Student: We want a small helical binder for a cyclophilin-like domain-containing protein from Pseudomonadota. What makes the site chemically hard?

Tutor: It mixes several kinds of surface. Exposed aromatic rings offer greasy area, but acidic and basic side chains sit among them, and a loop presents polar backbone groups. A binder has to cover the rings without leaving charges badly matched or polar groups without partners. Every verdict on binding here comes from a computed estimate of the interface, and the structures are models too; none of it is measured.

Student: These are the two chains we start from.
Target: MKLLTAAAAITTCLLMSGNVMAQNIQIKVDGKAYAGGLNGNDAAKDFAAKLPLKLKFEDFGSTERISYLPKSLNLGSAPRSCDPQKGDITYYIPWGNLAVFVRDFRPSDNLVPLGKLSPEALKAIQESGSKDVEISLVK
Starting binder: QRNMSLEGKIALARRLAAQARERVRRRGDAQAPRIEKEINRMLARADDDDDVDEAIEFLRRVLDAYQ

Backbone model:
């Protein structure tokens, strides 16, 4: 294993240390796997319980890649608003879709924070067009 | 600091809706029909502060996403 690979993995963990994720996930596009993480709130746990999923993303303007989920999430005590940042995975309550932010956005209601993608995973989803994106738990 | 009457909020929502429809139609992505339908639904139901506030928030989200 190359030193750069080990250093990149350690750096990724350290960059996420202030936002330790409760559950690692894999994003797969065109047979390539990328890293992401879910937080520990009730909506993120319900999303994790529905994985694996095969989803197609679509543009929502210039700020989001979205995918409608087959079933609504049970939100429990999860926050119903957030201040989205680039790479954030969120859930838009009224339409029942994932919203992946390709850039920072302003504080918004009806968005539930679920987690965050690595920069490489975000780029893969930005470039996926209408291809299948497989999301699964990492064990 | 701005305090708005219900009538003022409705007028604002209608102005934002016109702008949002224009931008959404210009971009023409797959969400355009759903956004148009949601705008129509929200404006038809805008009878009190809570409904109008919800409409304005949705419209501002659309405007910020659709340049």
């Amino acid at each position: 294993m190359k030193l750069l690979t080990a250093a990149a993995a350690i750096t990724t963990c350290l960059l996420m240390s202030g936002n330790v994720m409760a559950q690692n996930i894999q994003i797969k596009v065109d047979g390539k796997a990328y890293a992401g993480g879910l937080n520990g709130n009730d909506a993120a746990k319900d999303f994790a319980a529905k994985l694996p999923l095969k989803l197609k993303f679509e543009d929502f303007g210039s700020t989001e890649r979205i995918s409608y989920l087959p079933k609504s999430l049970n939100l429990g005590s999860a926050p119903r608003s957030c201040d989205p940042q680039k790479g954030d995975i969120t859930y838009y309550i009224p339409w029942g879709n994932l919203a992946v932010f390709v850039r920072d956005f302003r504080p918004s209601d009806n968005l539930v924070p679920l987690g965050k993608l690595s920069p490489e995973a975000l780029k893969a989803i930005q470039e996926s067009g209408s291809k299948d994106v497989e999301i699964s738990l990492v064990k | 600091q701005r305090n708005m009457s219900l009538e003022g909020k409705i007028a604002l929502a209608r102005r934002l809706a016109a702008q949002a429809r224009e931008r959404v139609r210009r971009r023409g992505d797959a969400q355009a029909p759903r956004i148009e339908k949601e705008i129509n639904r929200m404006l038809a139901r805008a009878d009190d502060d809570d409904d109008v506030d919800e409409a304005i928030e949705f419209l501002r989200r659309v405007l910020d996403a659709y340049q």

Tutor: We take one edit at a time. If the prediction improves, the edit joins the baseline; if not, the baseline stays as it is.

Student: Take E38 first, on the binder's helix 2. What does E38K do?

Tutor: E38 only grazes the target's W95. The mutant falls far behind the baseline in the prediction, so E38 stays. K38 makes light contact with target Y92, P94 and W95, and the binder's I35 now reaches W95 too. These contacts don't explain so large a drop.

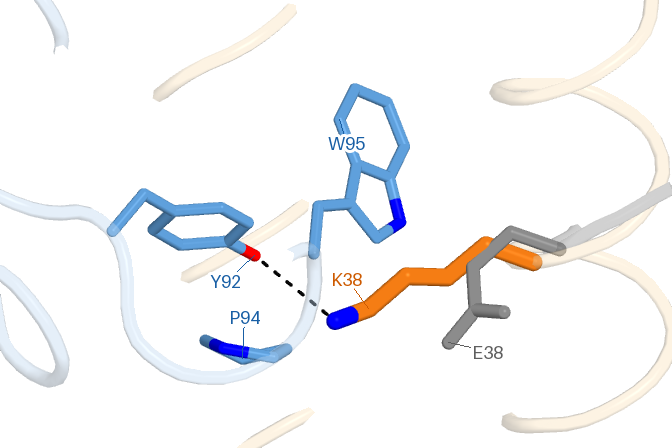
E38K, with the old side chain in gray, the new one in orange and target residues Y92, P94 and W95 in blue. These views use one predicted model apiece and draw its polar contacts as dashes; some don't hold up in repeat predictions, and the text doesn't count them.

Student: Next is E57M, on helix 3. E57 is an acid close to another acid, the target's D109.

Tutor: It also hydrogen-bonds to D109's backbone, so the old residue has something for it and something against it. The mutant is computed to be about level with the baseline, and the edit is not kept. M57 still rests against D109, without the hydrogen bond. Perhaps losing that bond and losing the like-charge repulsion roughly cancel.

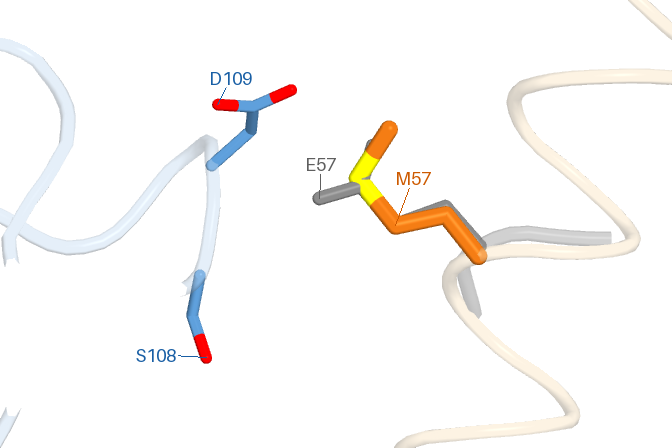
E57M beside target residues S108 and D109.

Student: What about Q31M, on helix 2? The two side chains are similar in length, but only one is strongly polar.

Tutor: Q31 hydrogen-bonds to the target's E58 and Y68 and to the backbone of D59, while lying against F60 and I66. Predicted binding is much weaker with the edit, so Q31 remains. M31 touches E58, F60, I66 and W95, but all of Q31's hydrogen bonds are gone. The binder's R27 also loses its salt bridge with D59, and D29 its bond to G61's backbone. The likely reason is that methionine offers greasy contact where the target's polar groups need a partner.

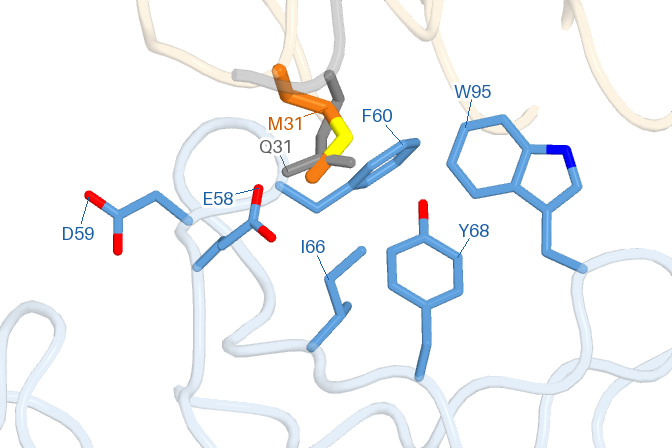
Q31M among target residues E58, D59, F60, I66, Y68 and W95.

Student: One turn further along the helix, R34M also swaps a polar side chain for methionine. What does R34 touch?

Tutor: It lies against two target rings, Y68 and W95. The mutant underperforms in silico, by a plain margin, and R34 is retained. M34 touches the same two rings, and R27 gains contact with the target's S62, so the contact list doesn't account for the loss. One possibility is that arginine's positive charge suits the electron-rich rings better than neutral methionine does.

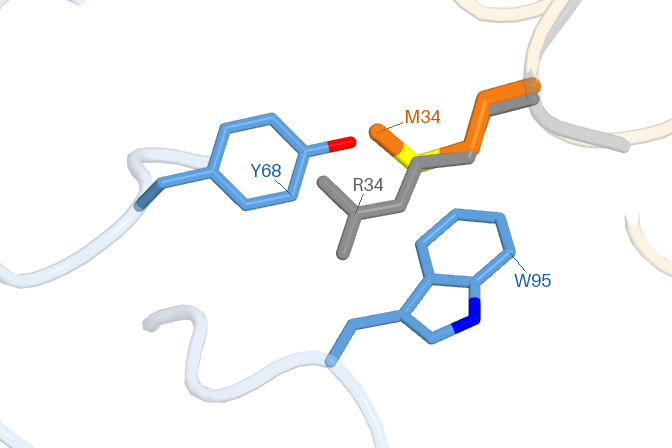
R34M against target residues Y68 and W95.

Student: Now R61E, a charge reversal on helix 3.

Tutor: R61 forms a salt bridge with the target's E64 and lies against F60, Y92 and F105. With the edit, the modelled interface deteriorates badly; the baseline keeps R61. The model finds no reliable placement for E61. A natural inference is repulsion, since the edit sets an acid near the acidic E64.

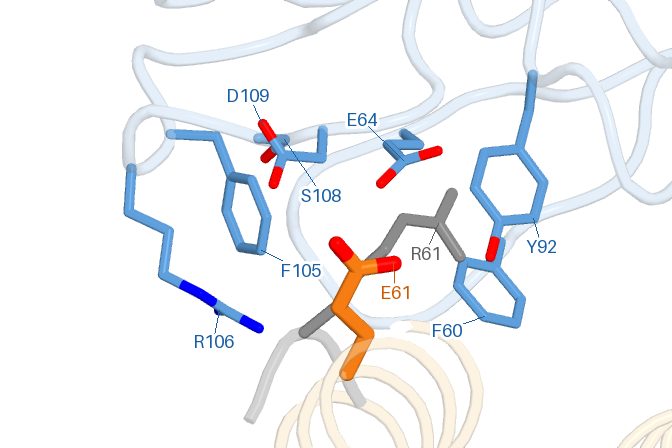
R61E near target residues F60, E64, Y92, F105, R106, S108 and D109.

Student: D29 is in the loop between helices 1 and 2. What happens with D29Q, which stays polar but drops the charge?

Tutor: D29 hydrogen-bonds to the backbone of the target's G61. The edit is computed to be highly unfavorable, and D29 stays. Q29 has no well-defined position in the model, and the bond to G61 is no longer seen. Glutamine can hydrogen-bond too, so polarity alone doesn't seem enough; the shorter, charged aspartate appears to suit this spot better.

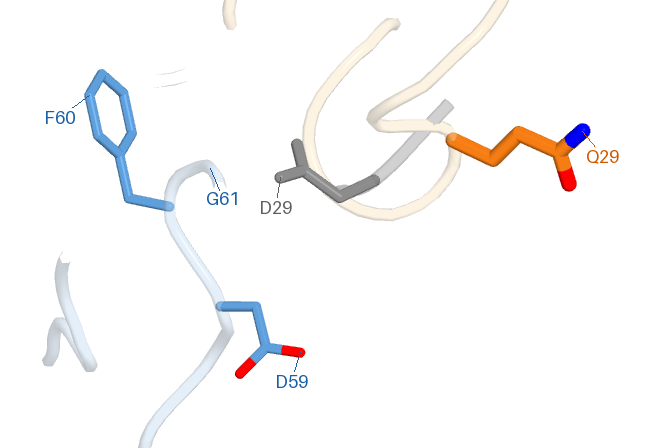
D29Q beside target residues D59, F60 and G61.

Student: Then A65L, near the end of helix 3. Alanine is tiny, and leucine would add greasy surface.

Tutor: A65 sits on the target's F60 and T63, and its backbone makes two hydrogen bonds with S62, one of them backbone to backbone. The mutant comes out far behind in the prediction, so the alanine stays. L65 touches more of the target, adding E64 and F105, yet only the backbone-to-backbone bond remains. R34 gains a hydrogen bond to Y68, while R61 loses its contact with F60. Leucine's bulk probably disturbs a close fit.

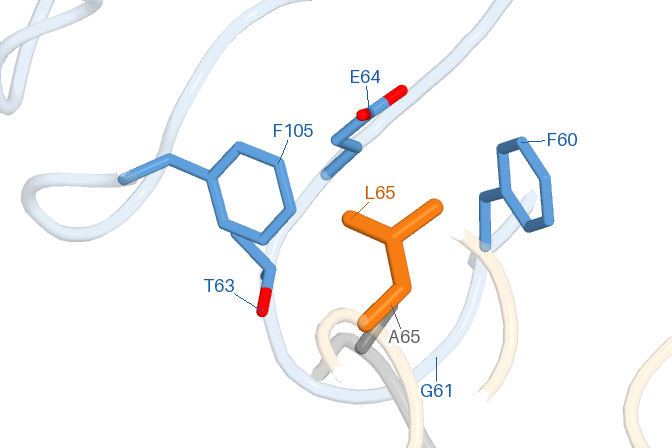
A65L with target residues F60, G61, T63, E64 and F105.

Student: Back to the loop with D29I, which removes the polarity altogether.

Tutor: The old contact is the same: D29's side chain bonded to G61's backbone. Predicted binding is again much weaker, and D29 is kept. I29, like Q29, lacks a dependable placement. Isoleucine's side chain can't form hydrogen bonds, so it can't replace the one D29 makes.

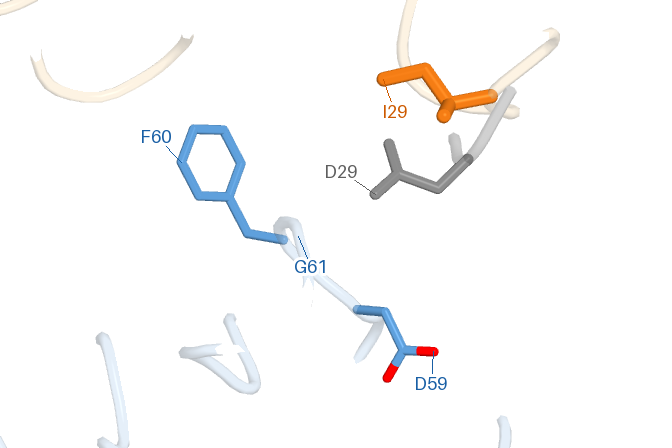
D29I beside target residues D59, F60 and G61.

Student: R60 is on helix 3, next to R61. How does R60F fare?

Tutor: R60 makes only slight contact with the target's R106, another positive residue. This mutant outperforms the baseline in silico, by a plain margin, and the edit is carried forward. The binder's F60 now lies against R106, and I35 reaches W95. A likely reason is that the edit replaces two like charges with an aromatic ring, which can rest against arginine.

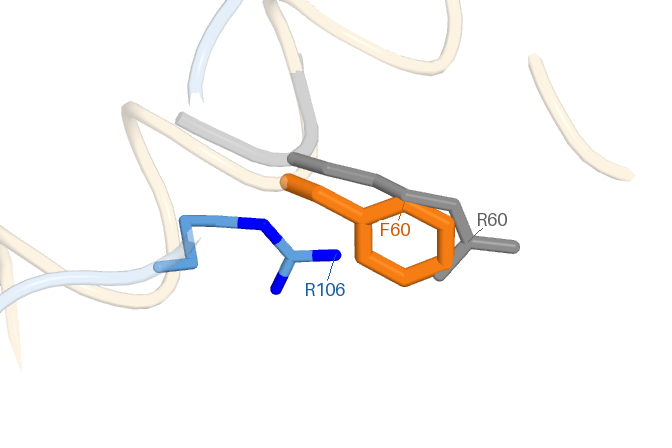
R60F next to the target's R106.

Student: So the baseline now contains R60F. On it, what does Y66H do, in the tail after helix 3?

Tutor: Y66 covers the target's F60 and G61 and hydrogen-bonds to G61's backbone. The edit is computed to be very unfavorable, so Y66 remains. H66 keeps all of those contacts, which means they don't explain the result. Elsewhere, Q31 loses its bond to D59's backbone and I35 its contact with W95; those losses may be part of the answer.

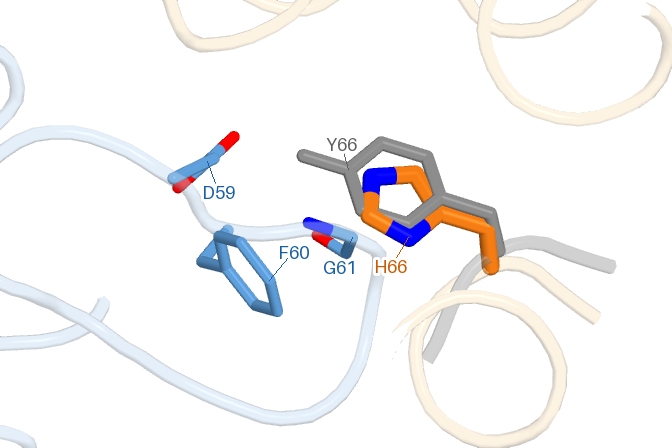
Y66H with target residues D59, F60 and G61.

Student: Position 38 comes up again, this time as E38T: shorter, polar and uncharged.

Tutor: As before, E38 does little more than brush W95. The modelled interface improves, again plainly, and E38T joins R60F in the baseline. T38 hydrogen-bonds to W95, a contact that neither E38 nor K38 makes. A small hydroxyl-bearing side chain seems to suit this spot better than a longer charged one.

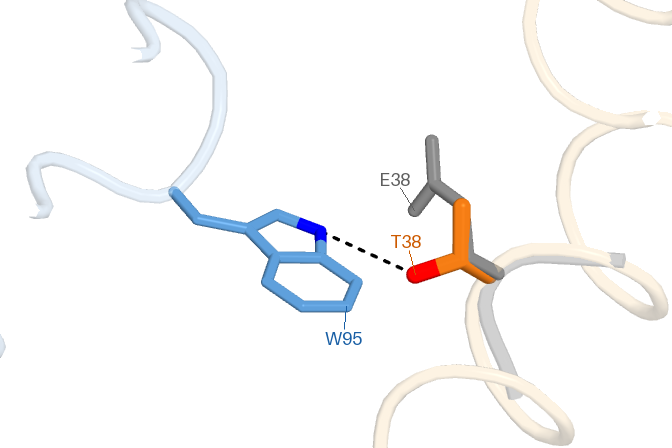
E38T next to the target's W95.

Student: With both edits in place, what about A65I? It is branched, unlike leucine, where it leaves the backbone.

Tutor: A65 still touches F60 and T63 and bonds to S62 through its backbone. Predicted binding drops steeply, and the alanine holds its place. I65 touches F60, T63 and F105, but neither bond to S62 remains, and E57 loses its bond to D109's backbone. Bulk again looks like the problem.

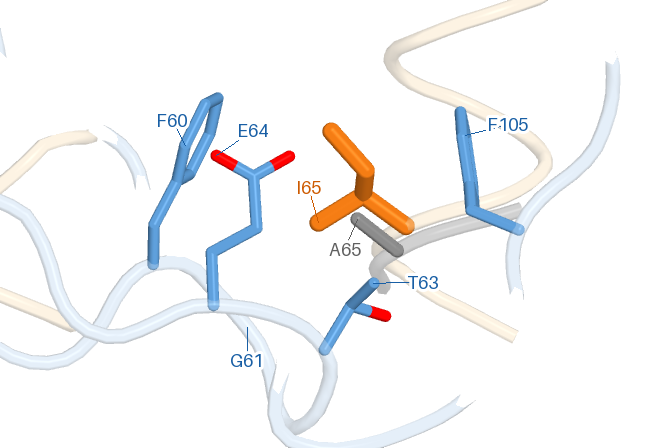
A65I with target residues F60, G61, T63, E64 and F105.

Student: Does A65L behave differently now that the baseline has changed?

Tutor: The alanine's contacts are as they were. The mutant lags far behind this baseline as well, so A65 stays. L65 reaches F60, T63, E64 and F105, and this time both bonds to S62 are missing. Extra greasy contact doesn't seem to repay the cost of the added size.

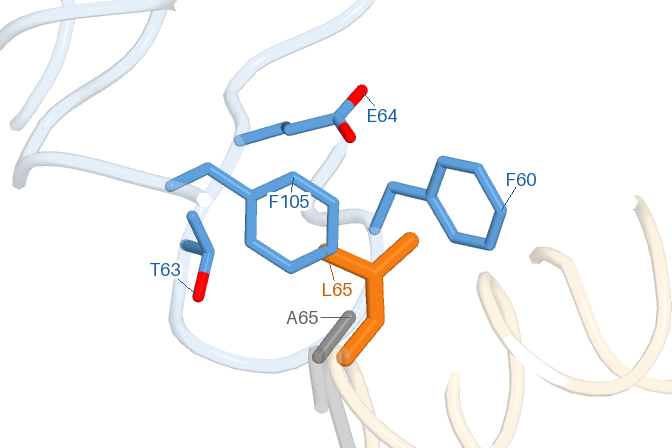
A65L on the newer baseline, with target residues F60, T63, E64 and F105.

Student: And A65H, which is bulky but polar?

Tutor: It would have to replace the same snug contacts with F60, T63 and S62. It underperforms by a wide margin in silico, and the baseline is unchanged. The model can't place H65 with any confidence. Polarity doesn't rescue a large side chain here, which again points to size.

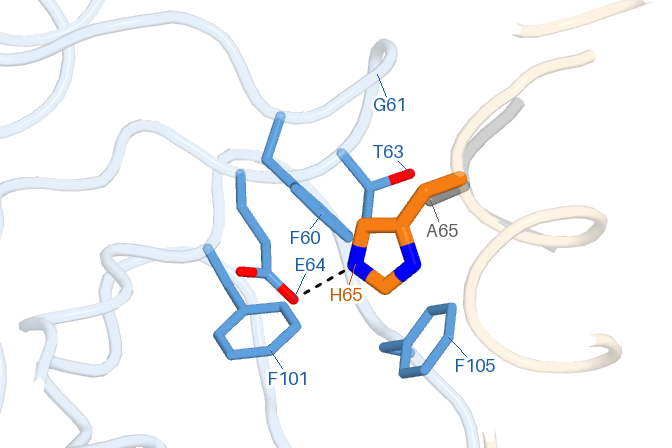
A65H near target residues F60, G61, T63, E64, F101 and F105.

Student: R27 is at the end of helix 1. What does R27S change?

Tutor: R27 forms a salt bridge with the target's D59, hydrogen-bonds to G61's backbone and lies against G61. The edit is computed to be strongly unfavorable, so the arginine is kept. S27 has no lasting contact with the target, and Q31 loses its bond to D59's backbone. Serine is probably too short, and it lacks the charge to pair with D59.

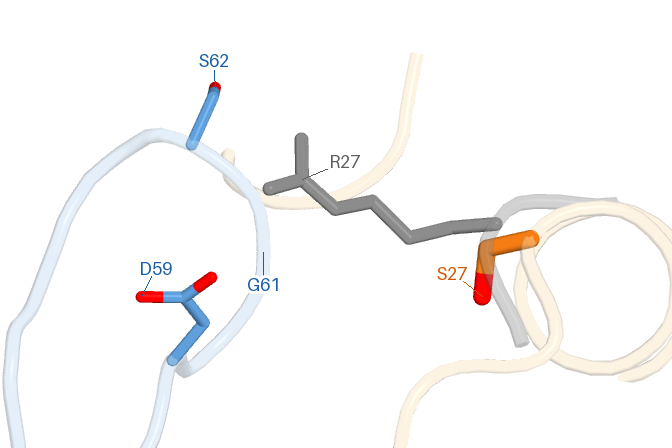
R27S beside target residues D59, G61 and S62.

Student: Position 61 returns with R61Y, an aromatic ring in place of a charge.

Tutor: In this baseline R61 pairs with E64 and lies against Y92 and F105. The mutant comes out plainly ahead in the prediction, and R61Y is adopted. Y61 touches the target's F60, E64, F105, S108 and L111, and hydrogen-bonds to E64. Tyrosine probably works because it adds aromatic surface among greasy neighbors while still giving E64 a polar partner.

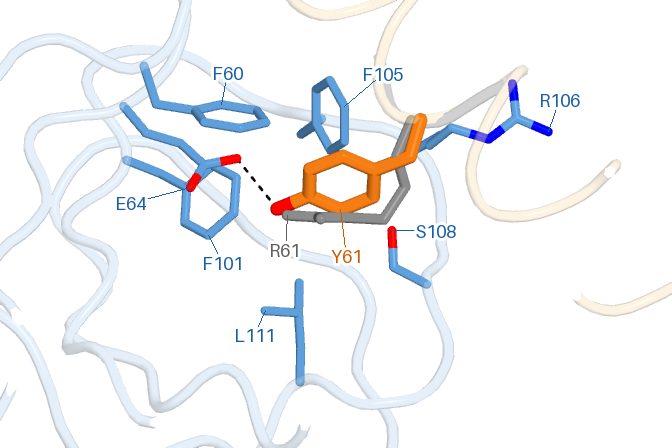
R61Y among target residues F60, E64, F101, F105, R106, S108 and L111.

Student: Where does that leave the design?

Tutor: The best design overall carries E38T + R60F + R61Y, and its predicted binding is far stronger than the starting binder's.
Final binder: QRNMSLEGKIALARRLAAQARERVRRRGDAQAPRIEKTINRMLARADDDDDVDEAIEFLFYVLDAYQ

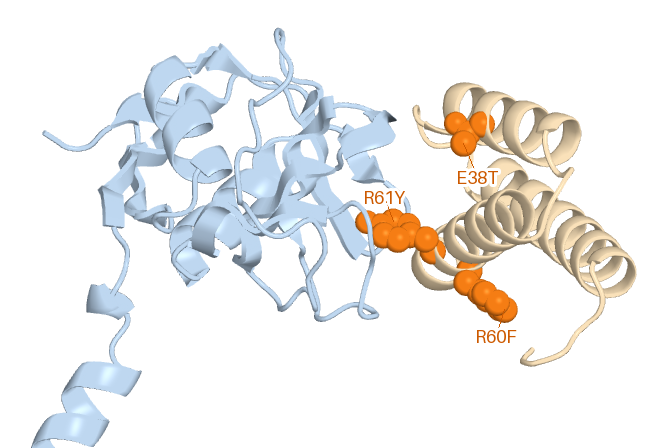
The whole final complex, with the target in pale blue, the binder in pale orange and the side chains that differ from the start as orange spheres.

Student: So what does this target want from a binder?

Tutor: The predictions favor polar side chains facing the stretch from E58 to G61. R27 and D29 both reach G61's backbone, and Q31 serves E58, D59 and Y68; every replacement tried at these three positions is costly. Beside S62 they favor alanine at 65, since leucine, isoleucine and histidine all fare badly, so avoid bulk there. Near E64 and F105, position 61 does best with an aromatic that can also hydrogen-bond, and an acid is to be avoided. A ring at 60 suits R106. Around W95, a small polar residue at 38 is favored over lysine or glutamate, and arginine at 34 over methionine. Y66 also seems worth keeping, though only histidine was tried and the contacts don't say why it fails. Position 57 looks more tolerant, at least of methionine. I35 and F58, which touch W95, and D64, which pairs with R106, are part of the final modelled interface, but no edit tests them. More contact isn't always better: leucine at 65 shows that a close fit can matter more than added greasy surface.